# Shaping a nanobody against a Cenarchaeum restriction endonuclease

The surface covered by this nanobody, on a restriction endonuclease from an unclassified Cenarchaeum, ran from a patch of strands and loops across neighbouring helices to a further strand. It mixed charged side chains with small hydrophobic patches and exposed backbone.

Target sequence: MITDINLLSSLGGIVPGKISSEEFADTTKVSTNSAINMMEWWHQRGVGDVCDDCNYVYNTGSRLEAGIILIQRGISIRDVTTYLDWRDFEGLTGCILESEGFDVQYNLMMKSPRSEIDVVGIKMNTALLIDCKHWRRDVPYTVATKQTLRAEQWTTLHKMTAVPVIVTIHQERFTMHDVPIIPISKFRSFTEDFFGNIEHIKSIK

Starting nanobody: QLQLVESGGGLVQAGGSMRLSCAASRNFKIIAMGWHRQAPGKQRELVAKIGDDETIYADSVKGRFTISRDNTKNTVYLQMNSLKVEDTAVYYCAAYFLNQLRRYWGQGTQVTVSS

Structure prediction before any mutation:
Amino acid sequence: MITDINLLSSLGGIVPGKISSEEFADTTKVSTNSAINMMEWWHQRGVGDVCDDCNYVYNTGSRLEAGIILIQRGISIRDVTTYLDWRDFEGLTGCILESEGFDVQYNLMMKSPRSEIDVVGIKMNTALLIDCKHWRRDVPYTVATKQTLRAEQWTTLHKMTAVPVIVTIHQERFTMHDVPIIPISKFRSFTEDFFGNIEHIKSIK
Amino acid sequence: QLQLVESGGGLVQAGGSMRLSCAASRNFKIIAMGWHRQAPGKQRELVAKIGDDETIYADSVKGRFTISRDNTKNTVYLQMNSLKVEDTAVYYCAAYFLNQLRRYWGQGTQVTVSS
Repeated sequence: MITDINLLSSLGGIVPGKISSEEFADTTKVSTNSAINMMEWWHQRGVGDVCDDCNYVYNTGSRLEAGIILIQRGISIRDVTTYLDWRDFEGLTGCILESEGFDVQYNLMMKSPRSEIDVVGIKMNTALLIDCKHWRRDVPYTVATKQTLRAEQWTTLHKMTAVPVIVTIHQERFTMHDVPIIPISKFRSFTEDFFGNIEHIKSIK
Repeated sequence: QLQLVESGGGLVQAGGSMRLSCAASRNFKIIAMGWHRQAPGKQRELVAKIGDDETIYADSVKGRFTISRDNTKNTVYLQMNSLKVEDTAVYYCAAYFLNQLRRYWGQGTQVTVSS
């Protein structure tokens, strides 16, 4: 039986490419036999493709997929997020929005001026415009200012309410310039309650 | 909903060639496409995968199979040369999405290599 602690640490071995059990063992600092068992355990749950017998192929999204499985098993989102990269972090943010019924778009490009929104969630003619910061430090002032400007630019192109939001790993402030700054561990609760609290949240029309 | 439509397959003599194709009904947010195969009594395994960053082949097909992608048609191809009897299997197309936690599969196409 593989413990939850060992499953959590195994996330470090799920990297894009064709990965041998020896490479997995080296990365996760376990025996080769333990690595074989971990990789089979993941494959049985849909993570990784068998290739050349004991090798497994992982995609850019495979670690995120594994992380979601661990969250569903009750492992804390904070612990899982420690093993995610910035791209996985954007994906996790989007998965949470989708679970709450939002239509999600990633890396939305705008022109005049050129800018990018990491994650856009649309529901009930309202758009959450998310800037994702895979950081353990406080978000600087300019991040909130930039996200507000992106929301203003976005509303010039669309006829719906836009709400700028920042999602991060760490937070000591709850808002900055009326822009919500939400740690990933509280993002699901934020999205669950969003429409009930929308009159108290900064929005742009 | 995404649909994967496979074509190609059939009977071929050892040493021969065959080309499989797979068209996706939509292209948005597809990270990669690939081919897997399942021989009788064996588990399904990756044959080749092509994505933005890299192309991966199973060792047993390197130098004989070539995967390619036409992004304008949302289509992936598998050119199979120097076919061997052990290449006999059902070949499945797969597509991988950025914001989905599972891959999508085609219906499979039989490839039979006779000696």

All structures and outcomes were computed rather than measured, with each effect inferred by comparing predicted interfaces. Numbering is sequential along each chain and follows no antibody scheme. Each design was made from the running best, initially the starting nanobody.

## 1. K29F

K29, in CDR1, had no consistent contact with the target. The predicted call on K29F was far worse binding. The variant could not be placed reliably on the target, so its contacts offered no explanation.

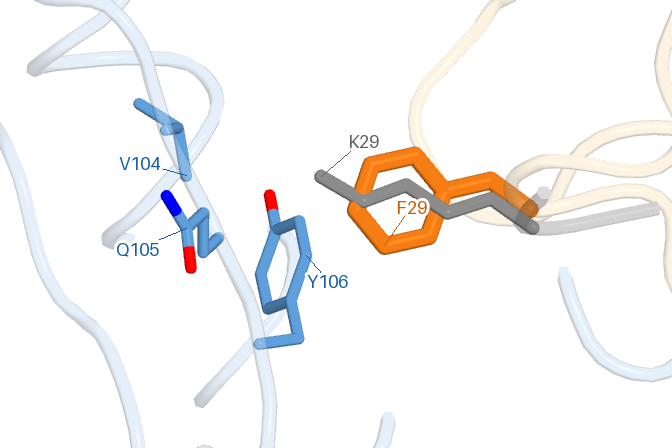
K29F overlaid on the earlier pose near target V104, Q105 and Y106, with the old side chain gray, the new one orange and target residues blue. Only one of the repeated predictions is pictured each time, with dashes for its possible hydrogen bonds; the text counts only contacts that most of the models share.

## 2. D53S, E54L, T55I and I56V

In CDR2, D53 grazed target T60, E54 grazed target G17, T55 had no regular partner, and I56 rested against target G17, K18 and V57. With all four mutated, predicted affinity stayed about level, and the starting design was retained. L54 now packed against target G17, while V56 gave up that contact, so gains and losses may have cancelled.

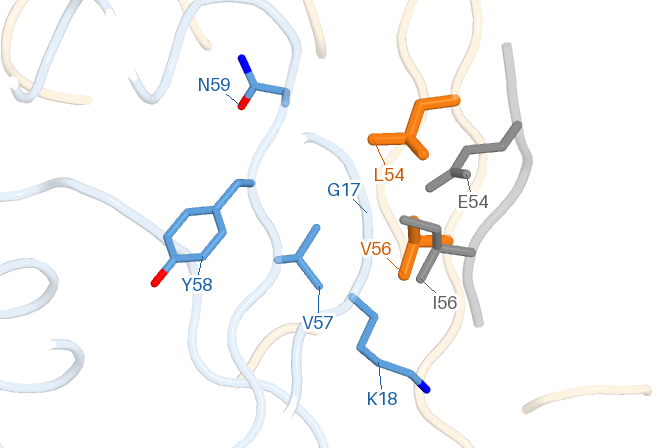
I56V and E54L beside target G17, K18, V57 and N59.

## 3. I56V, Y96S, N99L and L101N

I56V was combined with three CDR3 mutations. Y96 had hydrogen-bonded to target D49, N99 had leaned on target Y106, and L101 had covered target E65, I68 and C95. These changes loosened the modelled grip. L99 reached target C95 and E98, but S96 and N101 made only glancing contacts. Lost packing against the helices was a plausible cause, though no mutation was isolated.

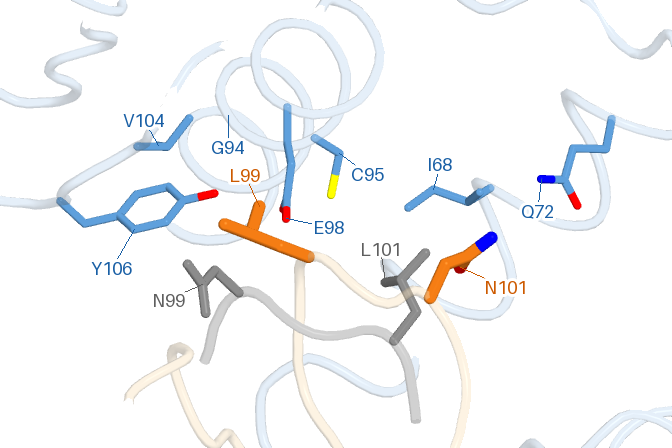
N99L and L101N with target I68, C95, E98 and Y106.

## 4. E54L and Y96F

E54 lay at the edge of target G17, while Y96 bonded to target D49 and touched N59. The model estimated that this pair boosted binding, and it became the running best.

F96, lacking the hydroxyl, settled against target G61 and E65, and L54 met target N59. In CDR1, I31 and A32 picked up target T60 and N59, respectively. Nonpolar side chains probably fitted more closely around this loop, but neither mutation could take sole credit.

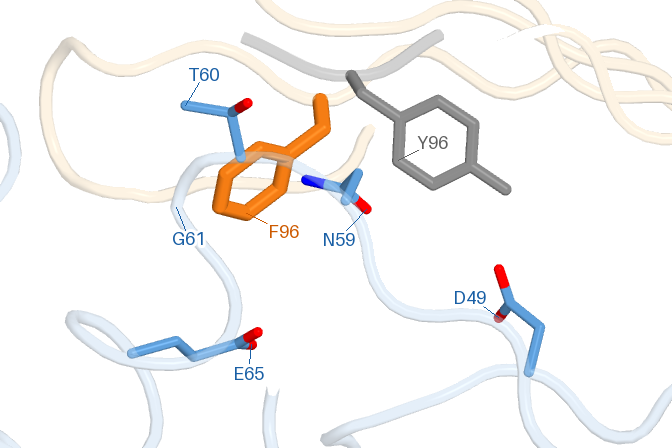
Y96F among target D49, N59, G61 and E65.

## 5. L54H, A58K, L98E and R103Y

L54 sat against target N59 and L98 against target Y106. A58 skimmed target C51 and D52, and R103 skimmed target G46, G48, N59 and E65. So mutated, the nanobody was expected to bind much less strongly. No dependable pose emerged, although replacing two packed leucines with polar residues may have contributed.

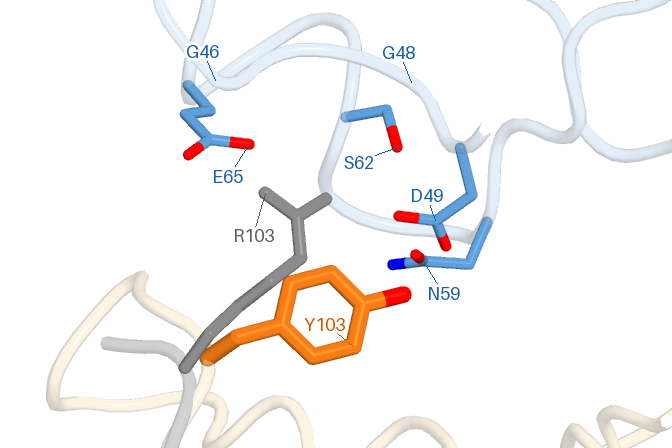
R103Y overlaid on the earlier pose near target G46, D49 and E65.

## 6. I31N, L98I, N99I and R103D

I31 touched target T60, L98 touched target Y106, and N99 hydrogen-bonded to target E98 and the V104 backbone. R103 made only light contacts. The computed verdict on the four mutations was far worse. The binding geometry was unresolved, but an aspartate at 103 might have been repelled by the nearby target acids D49 and E65.

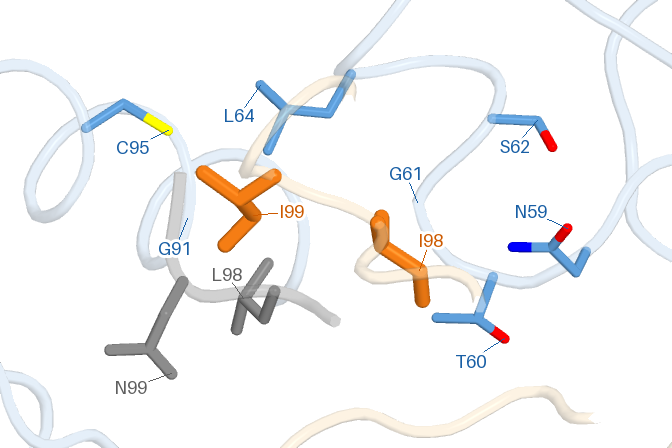
N99I and L98I overlaid on the earlier pose near target L64, G91 and C95.

## 7. K29N

In the running best, K29 just reached target N107. With K29N, predicted affinity fell. N29 bonded to the target V104 backbone and packed against Y106, but binder N99 lost its own bond to that backbone, and binder A32 and F96 each shed a contact. The two asparagines may have competed for one site.

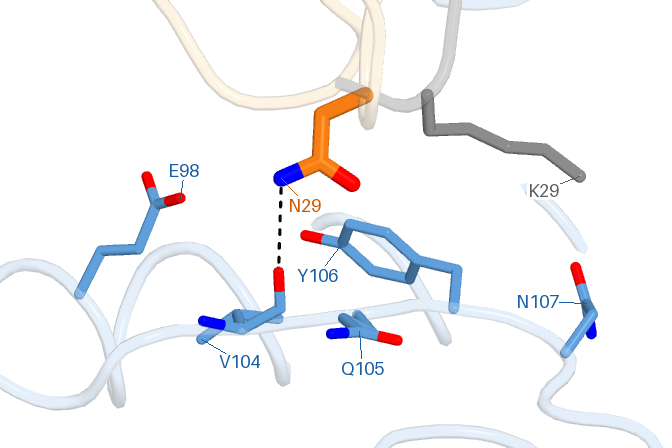
K29N beside target V104, Y106 and N107.

## 8. I31Y, A32S, L54S and F96H

These residues surrounded one target loop: I31 lay on its T60, A32 and L54 on its N59, and F96 on its G61 and the nearby E65. Mutating them together weakened the predicted hold. H96 gained a bond to the target T60 backbone, but both serines largely disengaged, and binder K49 lost a salt bridge to target D49. The new bond apparently could not repay those losses.

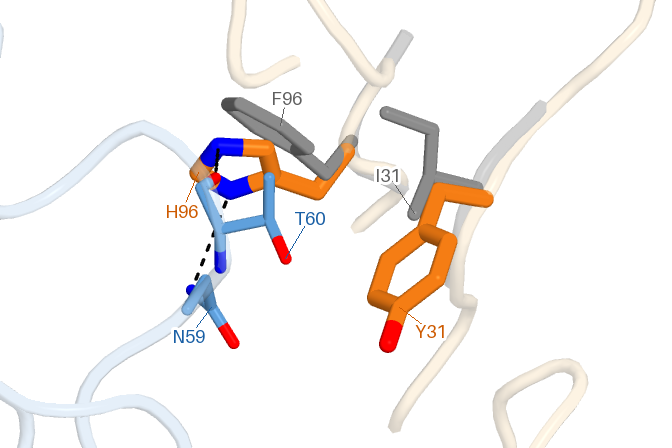
F96H and I31Y near target N59 and T60, with the earlier binder overlaid on the new pose.

## 9. N99F

N99 tied CDR3 to target E98 and the V104 backbone through hydrogen bonds. The model estimated that N99F diminished binding. The ring found target L64, G91 and Y106, but both bonds disappeared, as did the packing of binder I31 and A32. Accommodating its bulk probably disturbed the fit elsewhere.

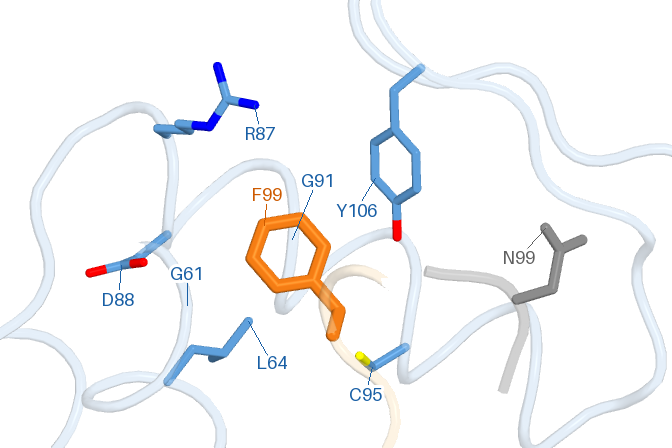
N99F near target L64, G91 and Y106, with the earlier binder overlaid on the new pose.

## 10. K29N, I31V, I56V and N99S

K29 grazed target N107, I31 touched target T60, I56 covered target G17, K18 and V57, and N99 bonded to target E98 and V104. With these four side chains shortened, the nanobody was predicted to bind more strongly, and it became the running best.

N29 took over the bond to the target V104 backbone, while S99 kept the bond to target E98 and nestled against V104 and Y106. Binder D52 also gained a salt bridge to target R87. Since K29N alone had been unfavourable, serine may have relieved the competition for V104, though the two valines could also have contributed.

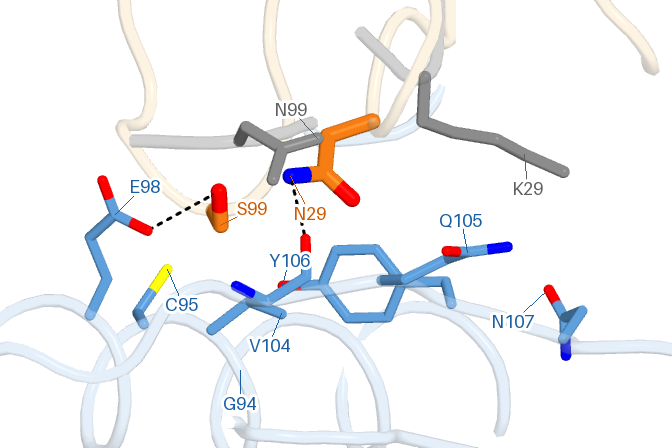
N99S and K29N with target E98, V104 and Y106.

## 11. N29W, A32S, F96R and L101F

N29 engaged target V104 and Y106, A32 met target N59, F96 lay on target G61 and E65, and L101 covered target L64, E65, I68 and C95. The predicted call on this set was far worse. No trustworthy pose was found. Crowding by larger side chains was possible, but blame could not be assigned.

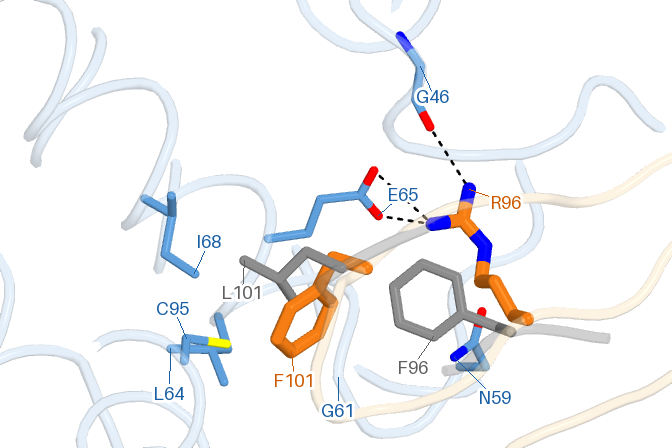
L101F and F96R near target G61, L64, E65, I68 and C95.

## 12. N29D

N29 hydrogen-bonded to the target V104 backbone and rested on Y106. For N29D, computed affinity dropped. D29 kept the packing but lost the bond. Aspartate has nearly the same shape but no side-chain hydrogen to donate, which suggested that the amide had been donating to a backbone carbonyl.

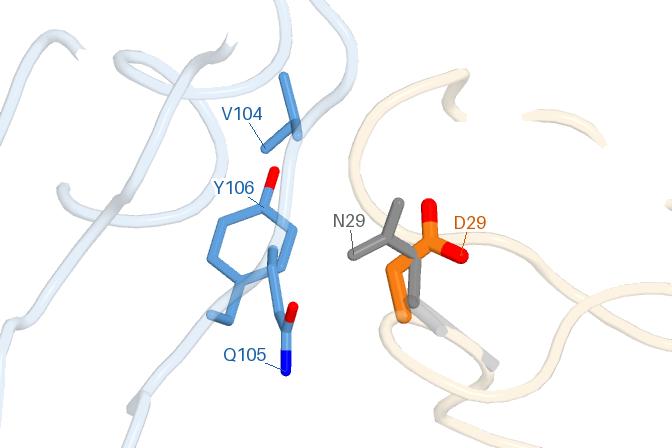
N29D beside target V104, Q105 and Y106.

## 13. K49Q and L101Q

K49, in CDR2, formed a salt bridge with target D49 and a hydrogen bond with target N59, while L101 lay against the target helices. Two glutamines in their place slackened the modelled grip. Q49 only brushed target V57 and N59, and Q101 had no lasting contact. Losing the charge pair, the hydrophobic packing or both probably accounted for this.

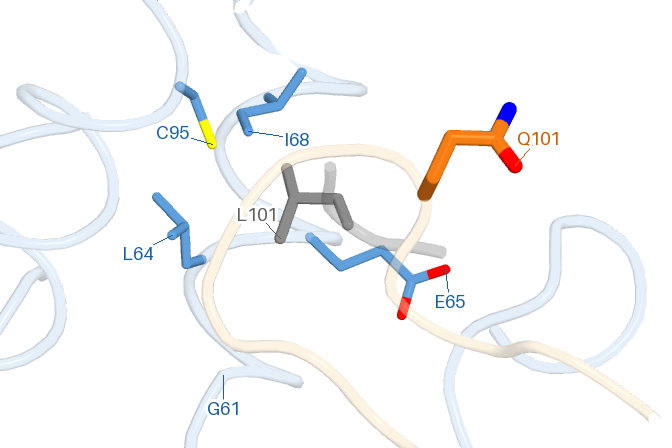
L101Q near target L64, E65, I68 and C95.

## 14. N29R and D53E

N29 held the target V104 backbone, while D53 touched target P16 and paired with target R87. The model estimated that these mutations greatly reduced binding. R29 kept only its contact with target Y106, E53 disengaged, and binder S99 slipped off target V104 and Y106. Both longer side chains may have been poorly placed, even though E53 preserved the charge.

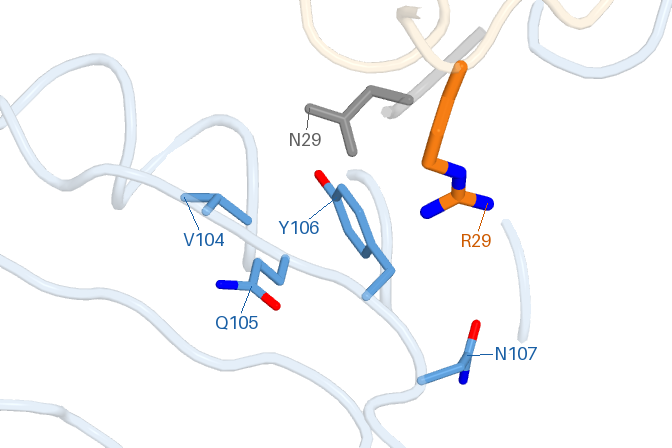
N29R beside target V104, Y106 and N107.

## 15. V56F

V56 sat against target G17 and V57. With V56F, the nanobody was expected to bind far less strongly. Its placement became uncertain. Because both isoleucine and valine had fitted here, the aromatic ring was probably too large for the space.

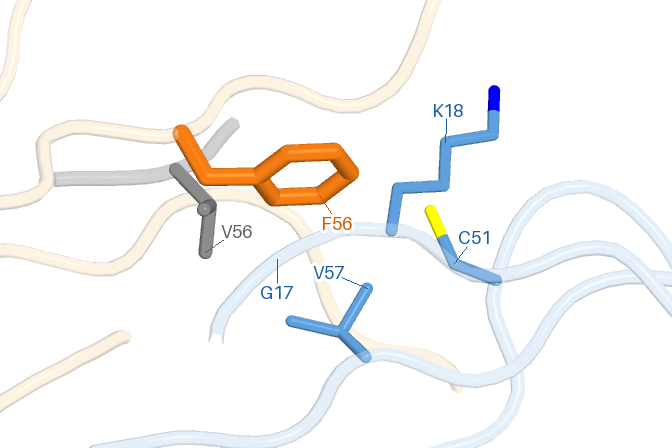
V56F among target G17, K18, C51 and V57.

## 16. N29Q

N29 contacted target V104 and Y106, and N29Q lengthened it by one methylene. The computed verdict was far worse. Q29 preserved both contacts, yet packing was lost between binder K49, D53 and S99 and target N59, P16 and V104, respectively. Keeping the bond with a longer side chain may have displaced the rest of the nanobody.

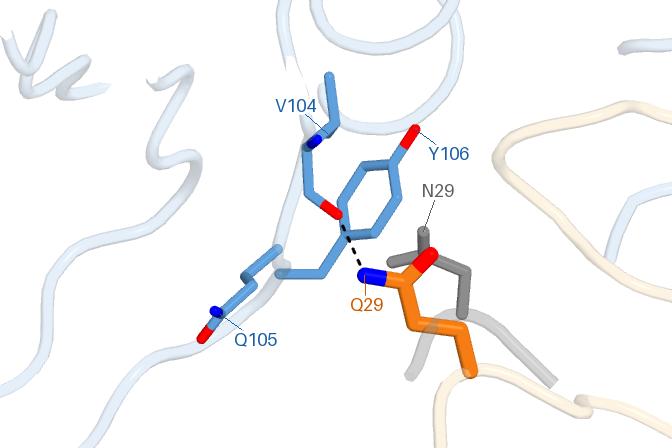
N29Q beside target V104, Q105 and Y106.

## 17. F97V

F97, in CDR3, made no persistent contact with the target. For F97V, predicted affinity rose, and the variant became the running best. V97 made no such contact either, so the contacts did not explain the gain. An indirect effect on the loop's conformation was one possibility.

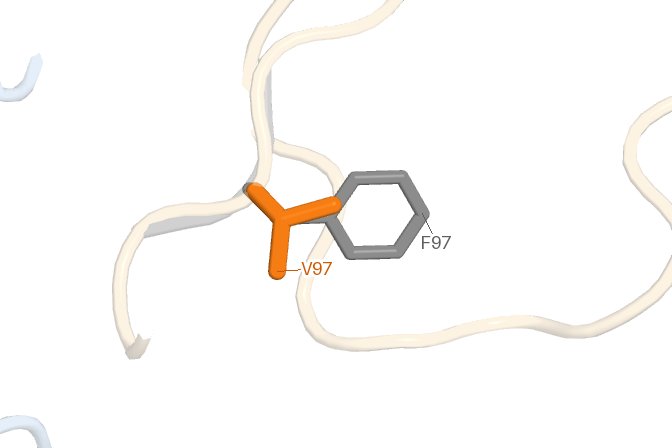
F97V, with no target residue close enough to be drawn.

## 18. A58K

A58, in CDR2, lightly touched target C51 and D52. A58K left the modelled grip about as it was and was not retained. K58 formed a salt bridge with target D52, but the cost of desolvating and ordering a lysine may have offset the attraction.

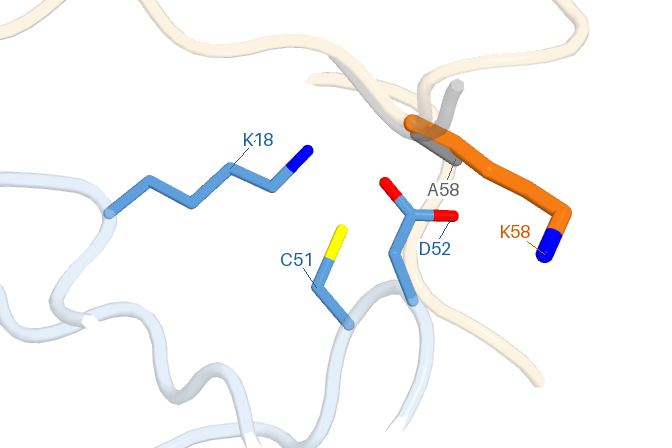
A58K near target K18, C51 and D52.

## What the predictions favoured

The overall best was design 17, which carried K29N, I31V, E54L, I56V, Y96F, F97V and N99S. It was predicted to bind far better than the starting nanobody, and its interface was modelled with confidence.

Final nanobody: QLQLVESGGGLVQAGGSMRLSCAASRNFNIVAMGWHRQAPGKQRELVAKIGDDLTVYADSVKGRFTISRDNTKNTVYLQMNSLKVEDTAVYYCAAFVLSQLRRYWGQGTQVTVSS

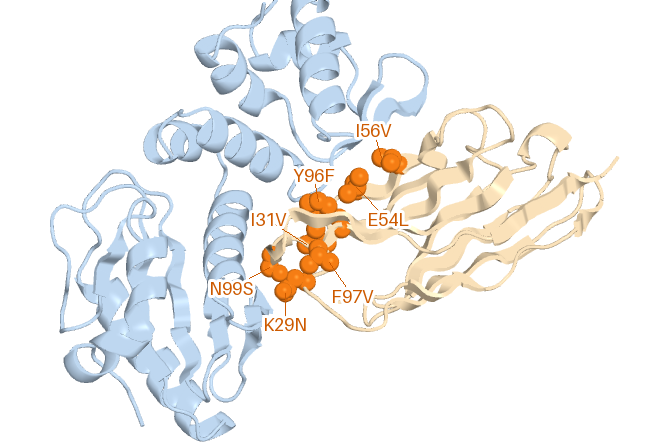
The final complex, with the target pale blue, the nanobody pale orange and side chains that differ from the start as orange spheres.

The predictions favoured nonpolar packing around the target's N59 to G61 loop, supplied by binder V31, A32, L54 and F96. They also favoured a compact aliphatic residue at binder 56, against target G17, K18 and V57, and leucines at binder 98 and 101, against target Y106 and the helices. Most of these preferences came from grouped mutations, so individual contributions remained uncertain.

Along target E98, V104 and Y106, the preferred partners were short and polar: N29 accompanied by S99, with binder Q100 also bonding to target E98. Salt bridges completed the modelled interface, joining binder K49 and R103 to target D49, binder D52 to target R87, and binder D59 to target K18.

The predictions argued against phenylalanine at binder 56 or 99, against longer or acidic replacements for N29, and against combinations that made the packed leucines polar. A new hydrogen bond or salt bridge did not by itself ensure better predicted binding, so each is best judged alongside the contacts it displaces.